# Side-chain changes in a minibinder modelled against SdhE

The target was the FAD assembly factor SdhE from Alphaproteobacteria, a small protein that helps attach the flavin cofactor to succinate dehydrogenase. Its site comprised several helices and an adjoining loop, which faced mainly helices 2 and 5 and the C-terminal tail of a 93-residue minibinder.

Target sequence: MDNQRKRLRYQSWHRGTKELDFLLGKFFDAQEARFSSKDLTLYQQLLEEDDYDLYQWLTINASAFPKHYDCLIKRIQIFHQHKAMS

Starting binder sequence: SELVEELKAALKRVLPENEEEVILHNFVIMLYISKLLKGEISIDELKEAFKNVDAPSVSIAIDFLSKAKSLEERKAIAEAVQKFYYEYYRENR

A model of the two together, with the target as the first chain:
Amino acid sequence: MDNQRKRLRYQSWHRGTKELDFLLGKFFDAQEARFSSKDLTLYQQLLEEDDYDLYQWLTINASAFPKHYDCLIKRIQIFHQHKAMS
Amino acid sequence: SELVEELKAALKRVLPENEEEVILHNFVIMLYISKLLKGEISIDELKEAFKNVDAPSVSIAIDFLSKAKSLEERKAIAEAVQKFYYEYYRENR
């Protein structure tokens, strides 16, 4: 794993809540090998957002989040839904 | 608002666990609740999806959503559940 991916993994697992640690950290560990460089740039931008905003966007305020995150947020949601409900 | 206060009290009594499975099911039910609020699924479909999930906090959320008498009240229940877990796992890292 290169230095950028190591940094993003650390940031994913070190959020302000344990719930976000699992949501982001588990997702990144499972999916980072499939990320293009465009995906990495967008994910890095997402990790710079406020934790409360991220949580809102991931749960029930989908219509209020920036449109360029739409696919990424849906990937995170679908990943967890498939794992938890299978 | 009386229903929301009852919800908060019920959630406090079960004190969400730090187990990964419980935390992730609390998140995943919020995705289903979002669909419920949009009219994409029914309360019965939500109940069916979670019938084999053994998490008291999930059961409480479903119960209170079933008791809600309007869309506005369902939205208030959903918001209260969301805020409870965000604040709980922020304070109990």
């Amino acid at each position: 794993m290169d230095n950028q991916r190591k940094r993003l993994r650390y940031q994913s697992w070190h959020r302000g809540t344990k719930e976000l640690d699992f949501l982001l950290g588990k997702f990144f560990d499972a999916q980072e090998a499939r990320f293009s460089s465009k995906d990495l740039t967008l994910y890095q931008q997402l990790l710079e957002e406020d934790d409360y905003d991220l949580y809102q966007w991931l749960t029930i305020n989908a219509s209020a989040f920036p449109k360029h995150y739409d696919c990424l947020i849906k990937r995170i949601q679908i990943f967890h839904q498939h794992k938890a409900m299978s | 608002s009386e229903l929301v206060e009852e919800l908060k009290a019920a959630l406090k009594r079960v004190l969400p666990e730090n187990e990964e499975e419980v935390i992730l099911h609390n998140f995943v039910i919020m995705l289903y609740i979002s669909k419920l609020l949009k009219g994409e699924i029914s309360i019965d479909e939500l109940k069916e999806a979670f019938k084999n999930v053994d998490a008291p906090s999930v059961s409480i959320a479903i119960d209170f959503l079933s008791k809600a008498k309007s869309l506005e009240e369902r939205k208030a229940i959903a918001e209260a559940v969301q805020k409870f877990y965000y604040e709980y796992y922020r304070e109990n890292r």

All structures, and all verdicts on whether a change strengthened, weakened or maintained binding, came from computation rather than measurement. Each step was compared with the reference, the best design up to that point, which was initially the starting binder. Changes always refer to binder residues.

## Helix 2 and its flanking contacts

Step 1 combined L15P in a loop, K38Q in helix 2 and Q82R in helix 5. Binder L15 and K38 had no steady target contact, while Q82 lay against target Y55 and hydrogen-bonded to T59. The combination was predicted to be harmless but no better, and the starting design remained the reference. Binder R82 stayed against target Y55 and traded the T59 bond for a backbone hydrogen bond with Y55, which may have compensated. Binder P15 stayed clear of the target, and Q38 only grazed it.

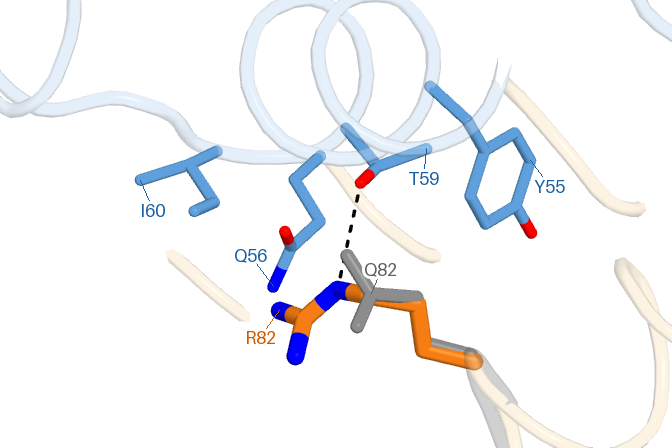
Q82R beside target Y55, Q56, T59 and I60, with the old side chain in gray, the new one in orange and target residues in blue. The close-ups each come from a single predicted structure, whose polar contacts are dashed; a bond that most other predictions lack is treated as absent in the text.

Step 2 introduced L31D and K35E in helix 2 and K83Y in helix 5. Binder L31 had rested on target Q77, whereas K35 and K83 only brushed target Q81 and Y52, respectively. A large predicted loss followed, and the changes were dropped. The complex could not be modelled with confidence. Placing a carboxylate where leucine had packed plausibly carried a desolvation cost, although no change was tested separately here.

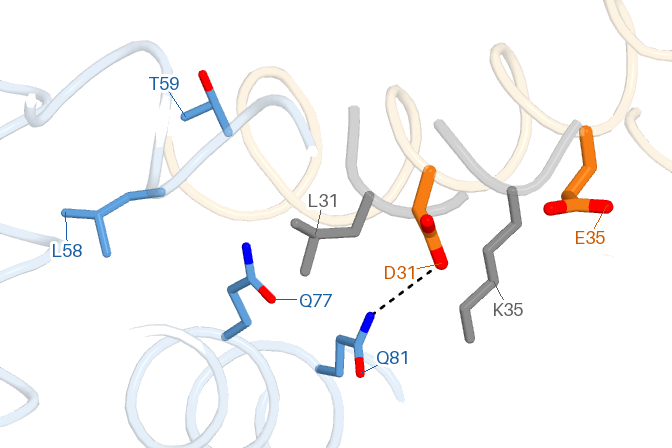
L31D and K35E near target L58, T59, Q77 and Q81.

Step 3 made N26Y, L31Q and R93Q. Binder N26 had skimmed target E19, and L31 had met target Q77. The binder's terminal R93 had hydrogen-bonded to the backbone of target R15, lain along G16 and T17, and formed a salt bridge with D21. This variant ranked far lower. Binder Q31 still reached target Q77 and Y26 made only light contact, but Q93 retained just the packing on target T17. Losing the charge pair and adding polarity at position 31 could both have contributed.

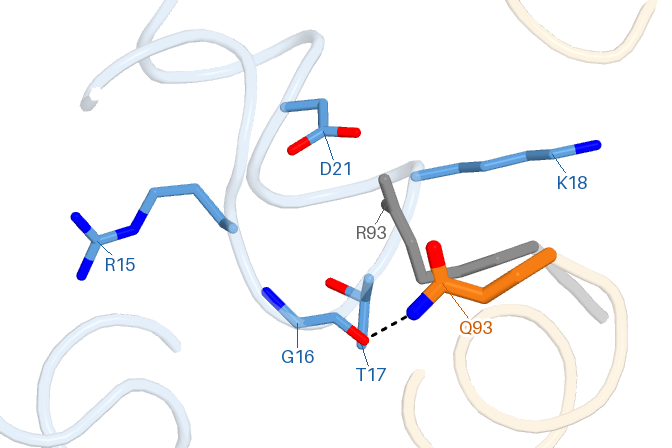
R93Q beside target R15, G16, T17, K18 and D21.

Step 4 paired L24I and F27L in helix 2 with F50M in helix 3. Binder L24 had contacted target F22, and F50 had contacted target M85. Binder F27 had sat among target L23, L58, T59, Q77 and H80. Predicted binding was much weaker. Binder I24 kept its partner, but L27 reached only target E19 and L23, and M50 had no stable contact. The smaller side chain at position 27 probably left its pocket underfilled, though the other changes were not excluded.

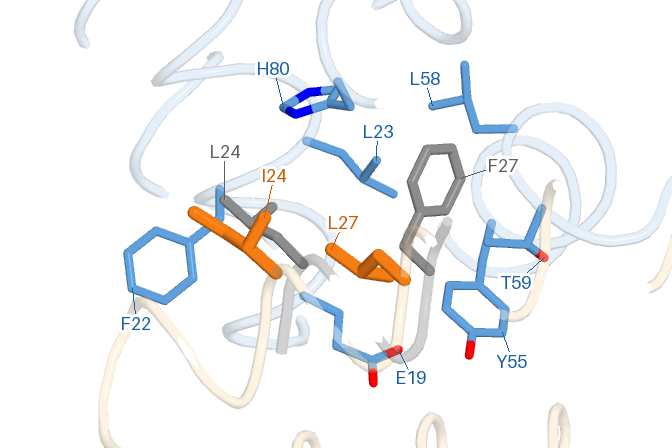
F27L and L24I among target E19, F22, L23, Y55, L58, T59 and H80.

Step 5 tested L31A alone, shortening the leucine that had leaned on target Q77. The change was predicted to be very harmful. Binder A31 only grazed target T59 and Q81, and more distant contacts also disappeared, including the backbone hydrogen bond between binder Y89 and target K18. The bulk of leucine apparently helped seat the binder, and its removal may also have mattered in steps 2 and 3.

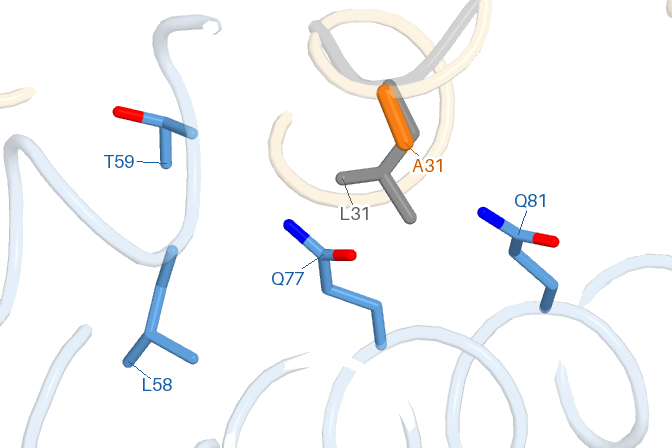
L31A near target L58, T59, Q77 and Q81.

## The end of helix 5 and the helix 2 face

Step 6 made Y89V in helix 5. Binder Y89 had packed against target E19 and shared a backbone-to-backbone hydrogen bond with K18. The variant ranked lower and was set aside. Binder V89 barely reached target E19, the backbone bond was absent, and several helix 2 contacts rearranged. Valine can make the same backbone bonds as tyrosine, so the effect was probably indirect, through a shift in local geometry.

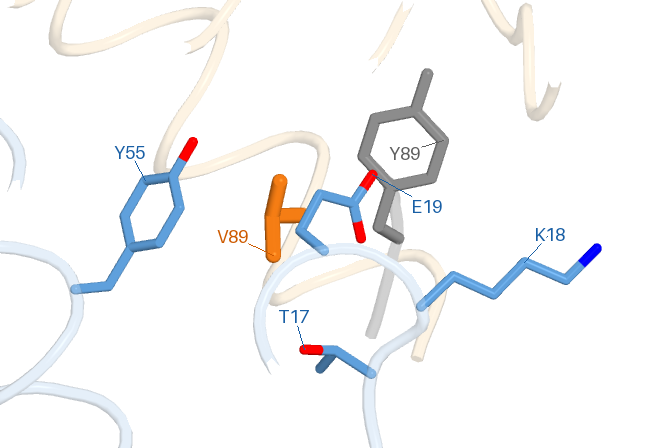
Y89V beside target T17, K18, E19 and Y55.

Step 7 applied F27W, L31Y and Y32L. Binder F27 had occupied the pocket around target L23, L58 and H80, L31 had adjoined target Q77, and Y32 had both packed against and hydrogen-bonded to target Q81. The result was a large predicted loss, with no reliable placement of the binder. Enlarging side chains on successive helical turns may have crowded the interface, while leucine could not supply the hydrogen bond of tyrosine.

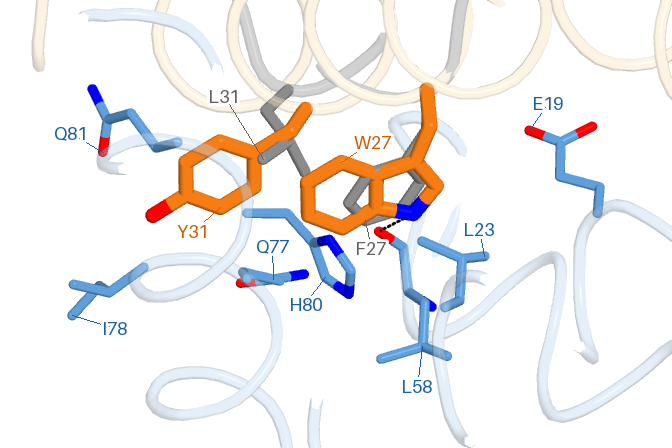
F27W and L31Y among target E19, L23, L58, Q77, H80 and Q81.

Step 8 brought together I23Q, K35R and F50K. Binder I23 had lain against target K18, E19 and F22, K35 had brushed target Q81, and F50 had covered target M85. Predicted binding was far weaker, and the binding arrangement became uncertain. Two hydrophobic contact residues had been made polar or charged, a likely but unisolated cause.

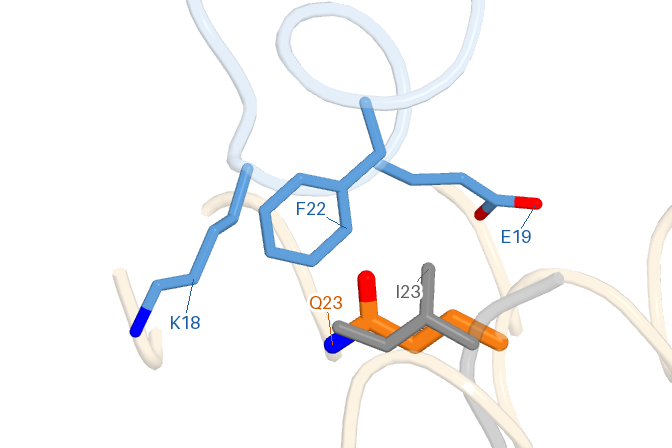
I23Q beside target K18, E19 and F22.

Step 9 consisted of F50L, E79D and K83E. Binder F50 had packed on target M85, while E79 and K83, in helix 5, had made glancing contact with target I60 and Y52, respectively. The design ranked much lower. Binder L50 scarcely touched target M85, D79 remained marginal, and E83 made no steady contact. Binder H25 also lost its packing and hydrogen bond with target A84, suggesting that this edge of the interface had loosened.

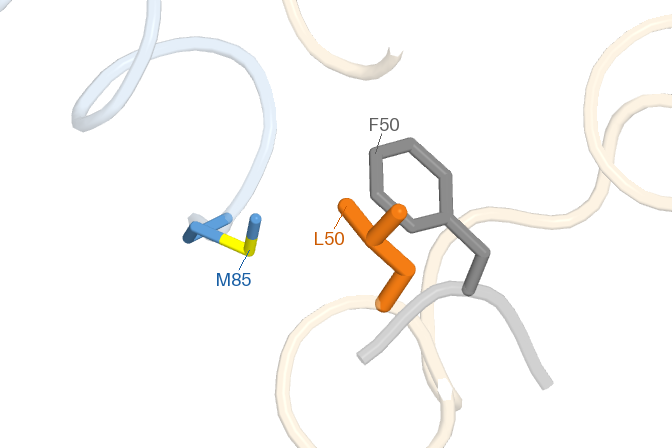
F50L beside target M85.

## The pocket around target L23 and L58

Step 10 made the single change F27Q, replacing the ring that contacted target L23, L58, T59, Q77 and H80. It was predicted to be severely harmful, and no dependable model of the complex emerged. A flexible polar amide was presumably a poor match for a surface lined partly by leucines.

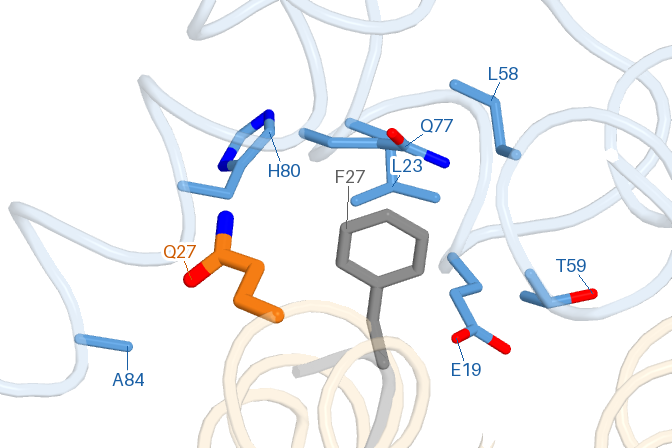
F27Q, with the variant laid onto the earlier design's pose, among target L23, L58, T59, Q77 and H80.

Step 11 replaced the same pocket-filling phenylalanine with leucine, making F27L on its own. This produced a large predicted loss. As in step 4, binder L27 contacted target E19 and L23 but no longer L58, T59, Q77 or H80. This change was therefore sufficient for a loss of the kind seen in that step. Hydrophobicity alone seemed inadequate, and the pocket probably required the reach and flat shape of the phenyl ring.

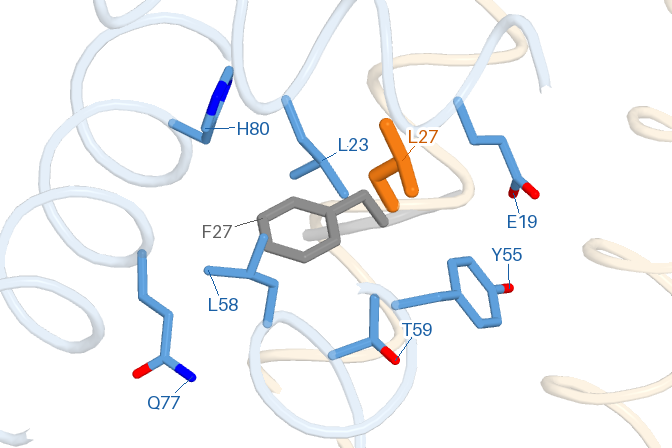
F27L among target E19, L23, L58, T59, Q77 and H80.

## Helix 5 along target Y52 and Y55

Step 12 tested Q82Y, at the glutamine that had packed on target Y55 and hydrogen-bonded to T59. Predicted binding was weaker. Binder Y82 spread over target Y52, Y55 and I60 and bonded to Q56 instead, while binder M30 lost target I60 and binder H25 lost its packing on target A84. The contacts did not clearly explain the result, since the T59 bond had also vanished in step 1 without a net penalty.

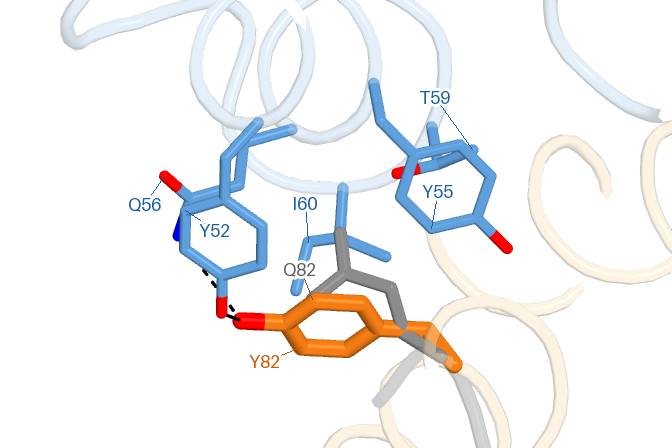
Q82Y beside target Y52, Y55, Q56, T59 and I60.

Step 13 combined N18E, Q82N and Y89F. Binder N18, in a loop, had grazed target K18. Binder Q82 had engaged target Y55 and T59, and Y89 had engaged target K18 and E19. The variant ranked lower. Binder N82 gained hydrogen bonds and kept the one to target T59, but E18 had no steady partner, and F89 packed on target E19 without the backbone bond to K18. That bond had also gone with Y89V, hinting that tyrosine helped position the backbone, although the changes here could not be separated.

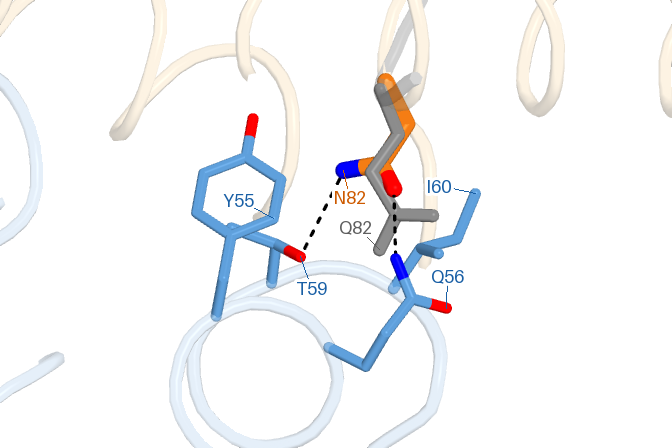
Q82N beside target Y55, Q56, T59 and I60.

Step 14 made N18E, L31F and Y86V. Binder N18 had been in light contact with target K18, and L31 had packed on target Q77. Binder Y86 had nestled among target T17, D51, Y52 and Y55, with a hydrogen bond to the Y52 backbone. The set was predicted to be highly harmful and gave no trustworthy bound structure. Valine offered neither the ring nor the hydroxyl of tyrosine, and phenylalanine may have been too bulky at position 31.

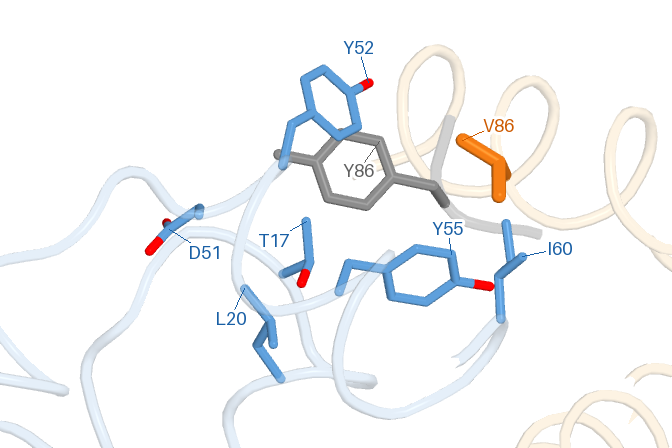
Y86V among target T17, L20, D51, Y52 and Y55.

## The binder's tail and the target loop

Step 15 introduced L24I, Y85M and E91K. Binder L24 had packed on target F22, Y85 had skimmed target E19 and Y55, and E91, in the tail, had no steady target contact. The outcome was a predicted gain, and this design became the reference, carrying all three changes forward. Binder K91 formed a salt bridge with target D21, hydrogen-bonded to the backbones of R15 and G16, and lay along G16, T17 and K18. It largely took over from binder R93, which left the loop. Binder I24 and M85 touched the target only lightly. Reversing the charge near an acidic target residue was the most plausible explanation, but E91K was not tested alone.

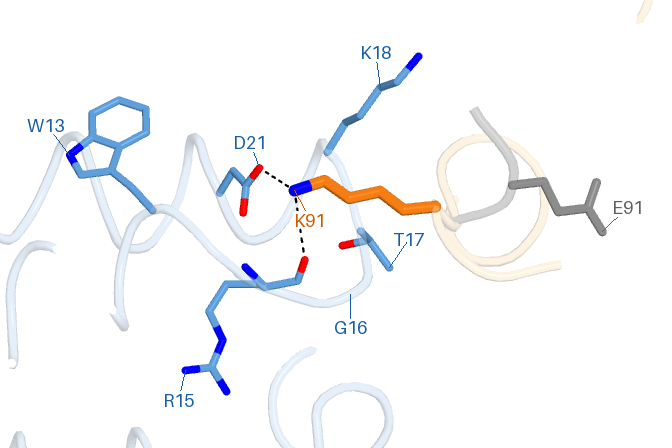
E91K, with the old binder laid onto the new pose, beside target W13, R15, G16, T17, K18 and D21.

Step 16 applied I24Q, M30W and Y86H. Binder I24 had lightly touched target F22, L23, H80 and A84, M30 had rested on target T59, and Y86 had contacted target T17, D51, Y52 and Y55. The variant ranked far below the new reference and could not be positioned reliably. Histidine may have been too short to reproduce the tyrosine's hydrogen bond, but added polarity at position 24 or bulk at position 30 could equally have contributed.

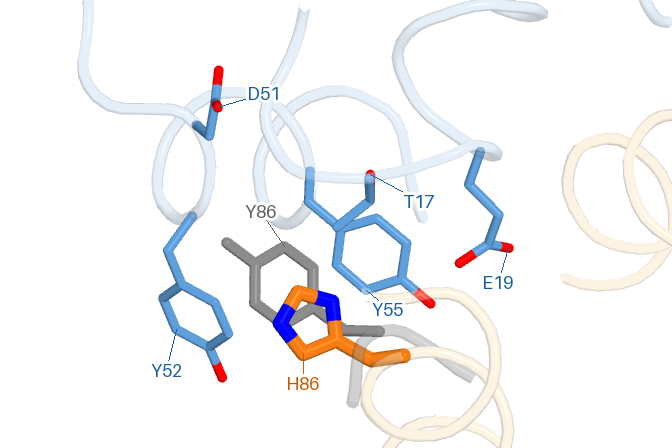
Y86H among target T17, E19, D51, Y52 and Y55.

Step 17 comprised E20V, I23Y and R90W. Binder E20 had packed on target F22 and formed a salt bridge with K26, I23 had met target E19 and F22, and R90 had lain against target T17. Predicted binding was much weaker, and the model did not settle on a credible complex. Valine could not preserve the charge pair, and the two larger aromatic side chains may not have fitted.

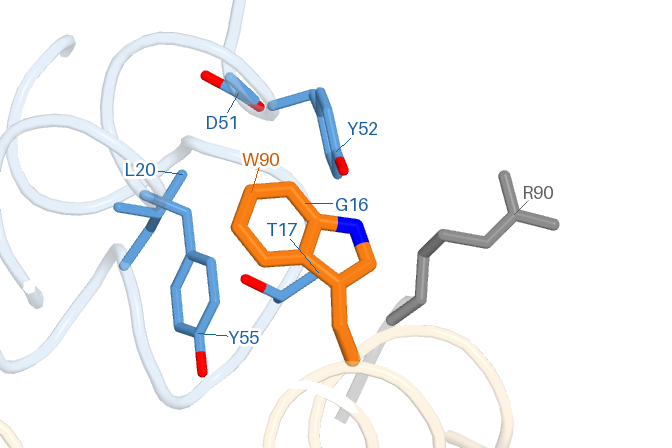
R90W near target G16, T17, L20, D51, Y52 and Y55.

## Helices 2 and 3 near the target's C-terminal helix

Step 18 made I29G, at a helix 2 position with no steady target contact. The change was predicted to be helpful and was kept in the reference. Binder G29 made no contact either, but binder N18 gained a hydrogen bond to target K18, I24 settled against target H80, and V28 packed on target A84. Binder F27 lost its contact with target Q77. Removing the side chain may have let helix 2 adjust its seating. The reason remained uncertain, especially as glycine usually destabilizes helices.

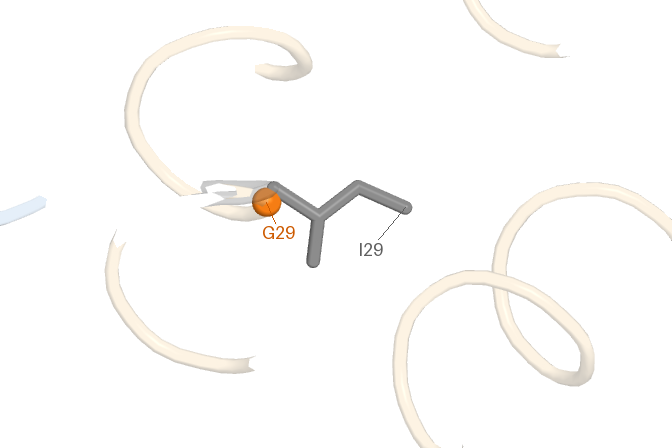
I29G, with no target residue close enough to be drawn.

Step 19 tested F50Y, adding a hydroxyl to the ring that packed on target M85. A predicted loss resulted, and the reference was unchanged. Binder Y50 had no steady target contact, and binder V28 no longer packed on target A84. The hydroxyl may have been hard to accommodate in this nonpolar contact. Together with the methionine and leucine variants, this suggested that phenylalanine was best shaped to meet target M85.

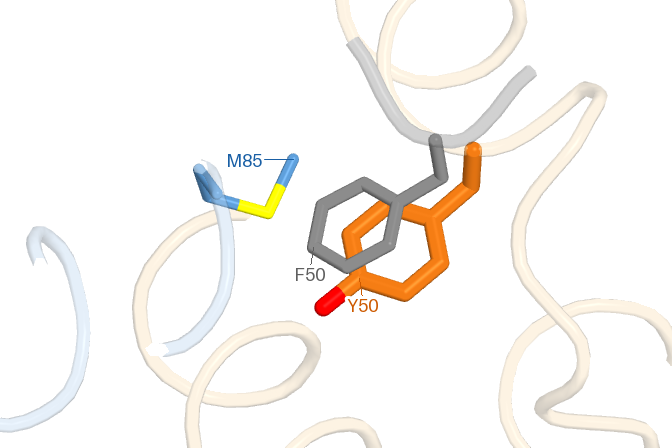
F50Y beside target M85.

## The resulting interface

The best design was that of step 18, which carried L24I, I29G, Y85M and E91K. It ranked far higher than the starting binder, and its interface was predicted with confidence.

Final binder sequence: SELVEELKAALKRVLPENEEEVIIHNFVGMLYISKLLKGEISIDELKEAFKNVDAPSVSIAIDFLSKAKSLEERKAIAEAVQKFMYEYYRKNR

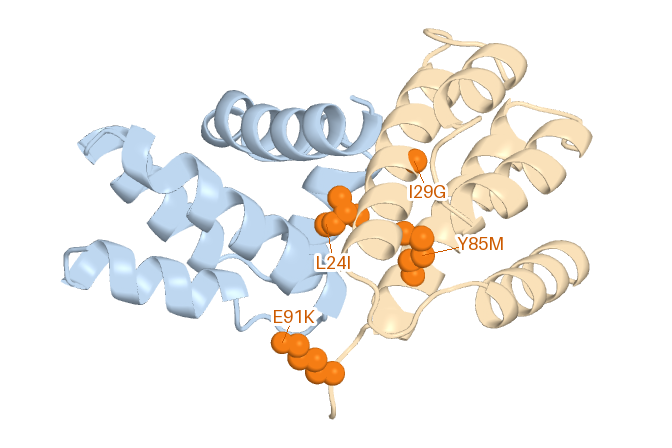
The whole final complex, with the target in pale blue, the binder in pale orange and the side chains that differ from the start as orange spheres.

The predictions favored a closely fitted hydrophobic face on binder helix 2, supported by helix 3. Single changes supported phenylalanine at binder position 27 for the pocket of target L23, L58, T59 and H80, leucine at 31 against target Q77, and phenylalanine at 50 against target M85. Binder I23, I24, V28 and M30 completed this face, with polar contacts at its edges from binder E20 to target K26 and from binder Y32 to target Q81. Glycine was preferred to isoleucine at binder position 29, apparently for indirect reasons.

On helix 5, the predictions favored glutamine over tyrosine at position 82, beside target Y55 and T59, and tyrosine at 89, beside target K18 and E19. Combined changes pointed less firmly to tyrosine at 86, bonded to the target Y52 backbone, and to a basic tail residue such as K91 that could pair with target D21 and follow the R15–K18 backbone.

The changes to avoid, according to these models, were shrinking or adding polarity to the hydrophobic anchors, even by as little as a hydroxyl, and probably enlarging several interface side chains at once. Additional contacts at one position did not by themselves bring a predicted gain.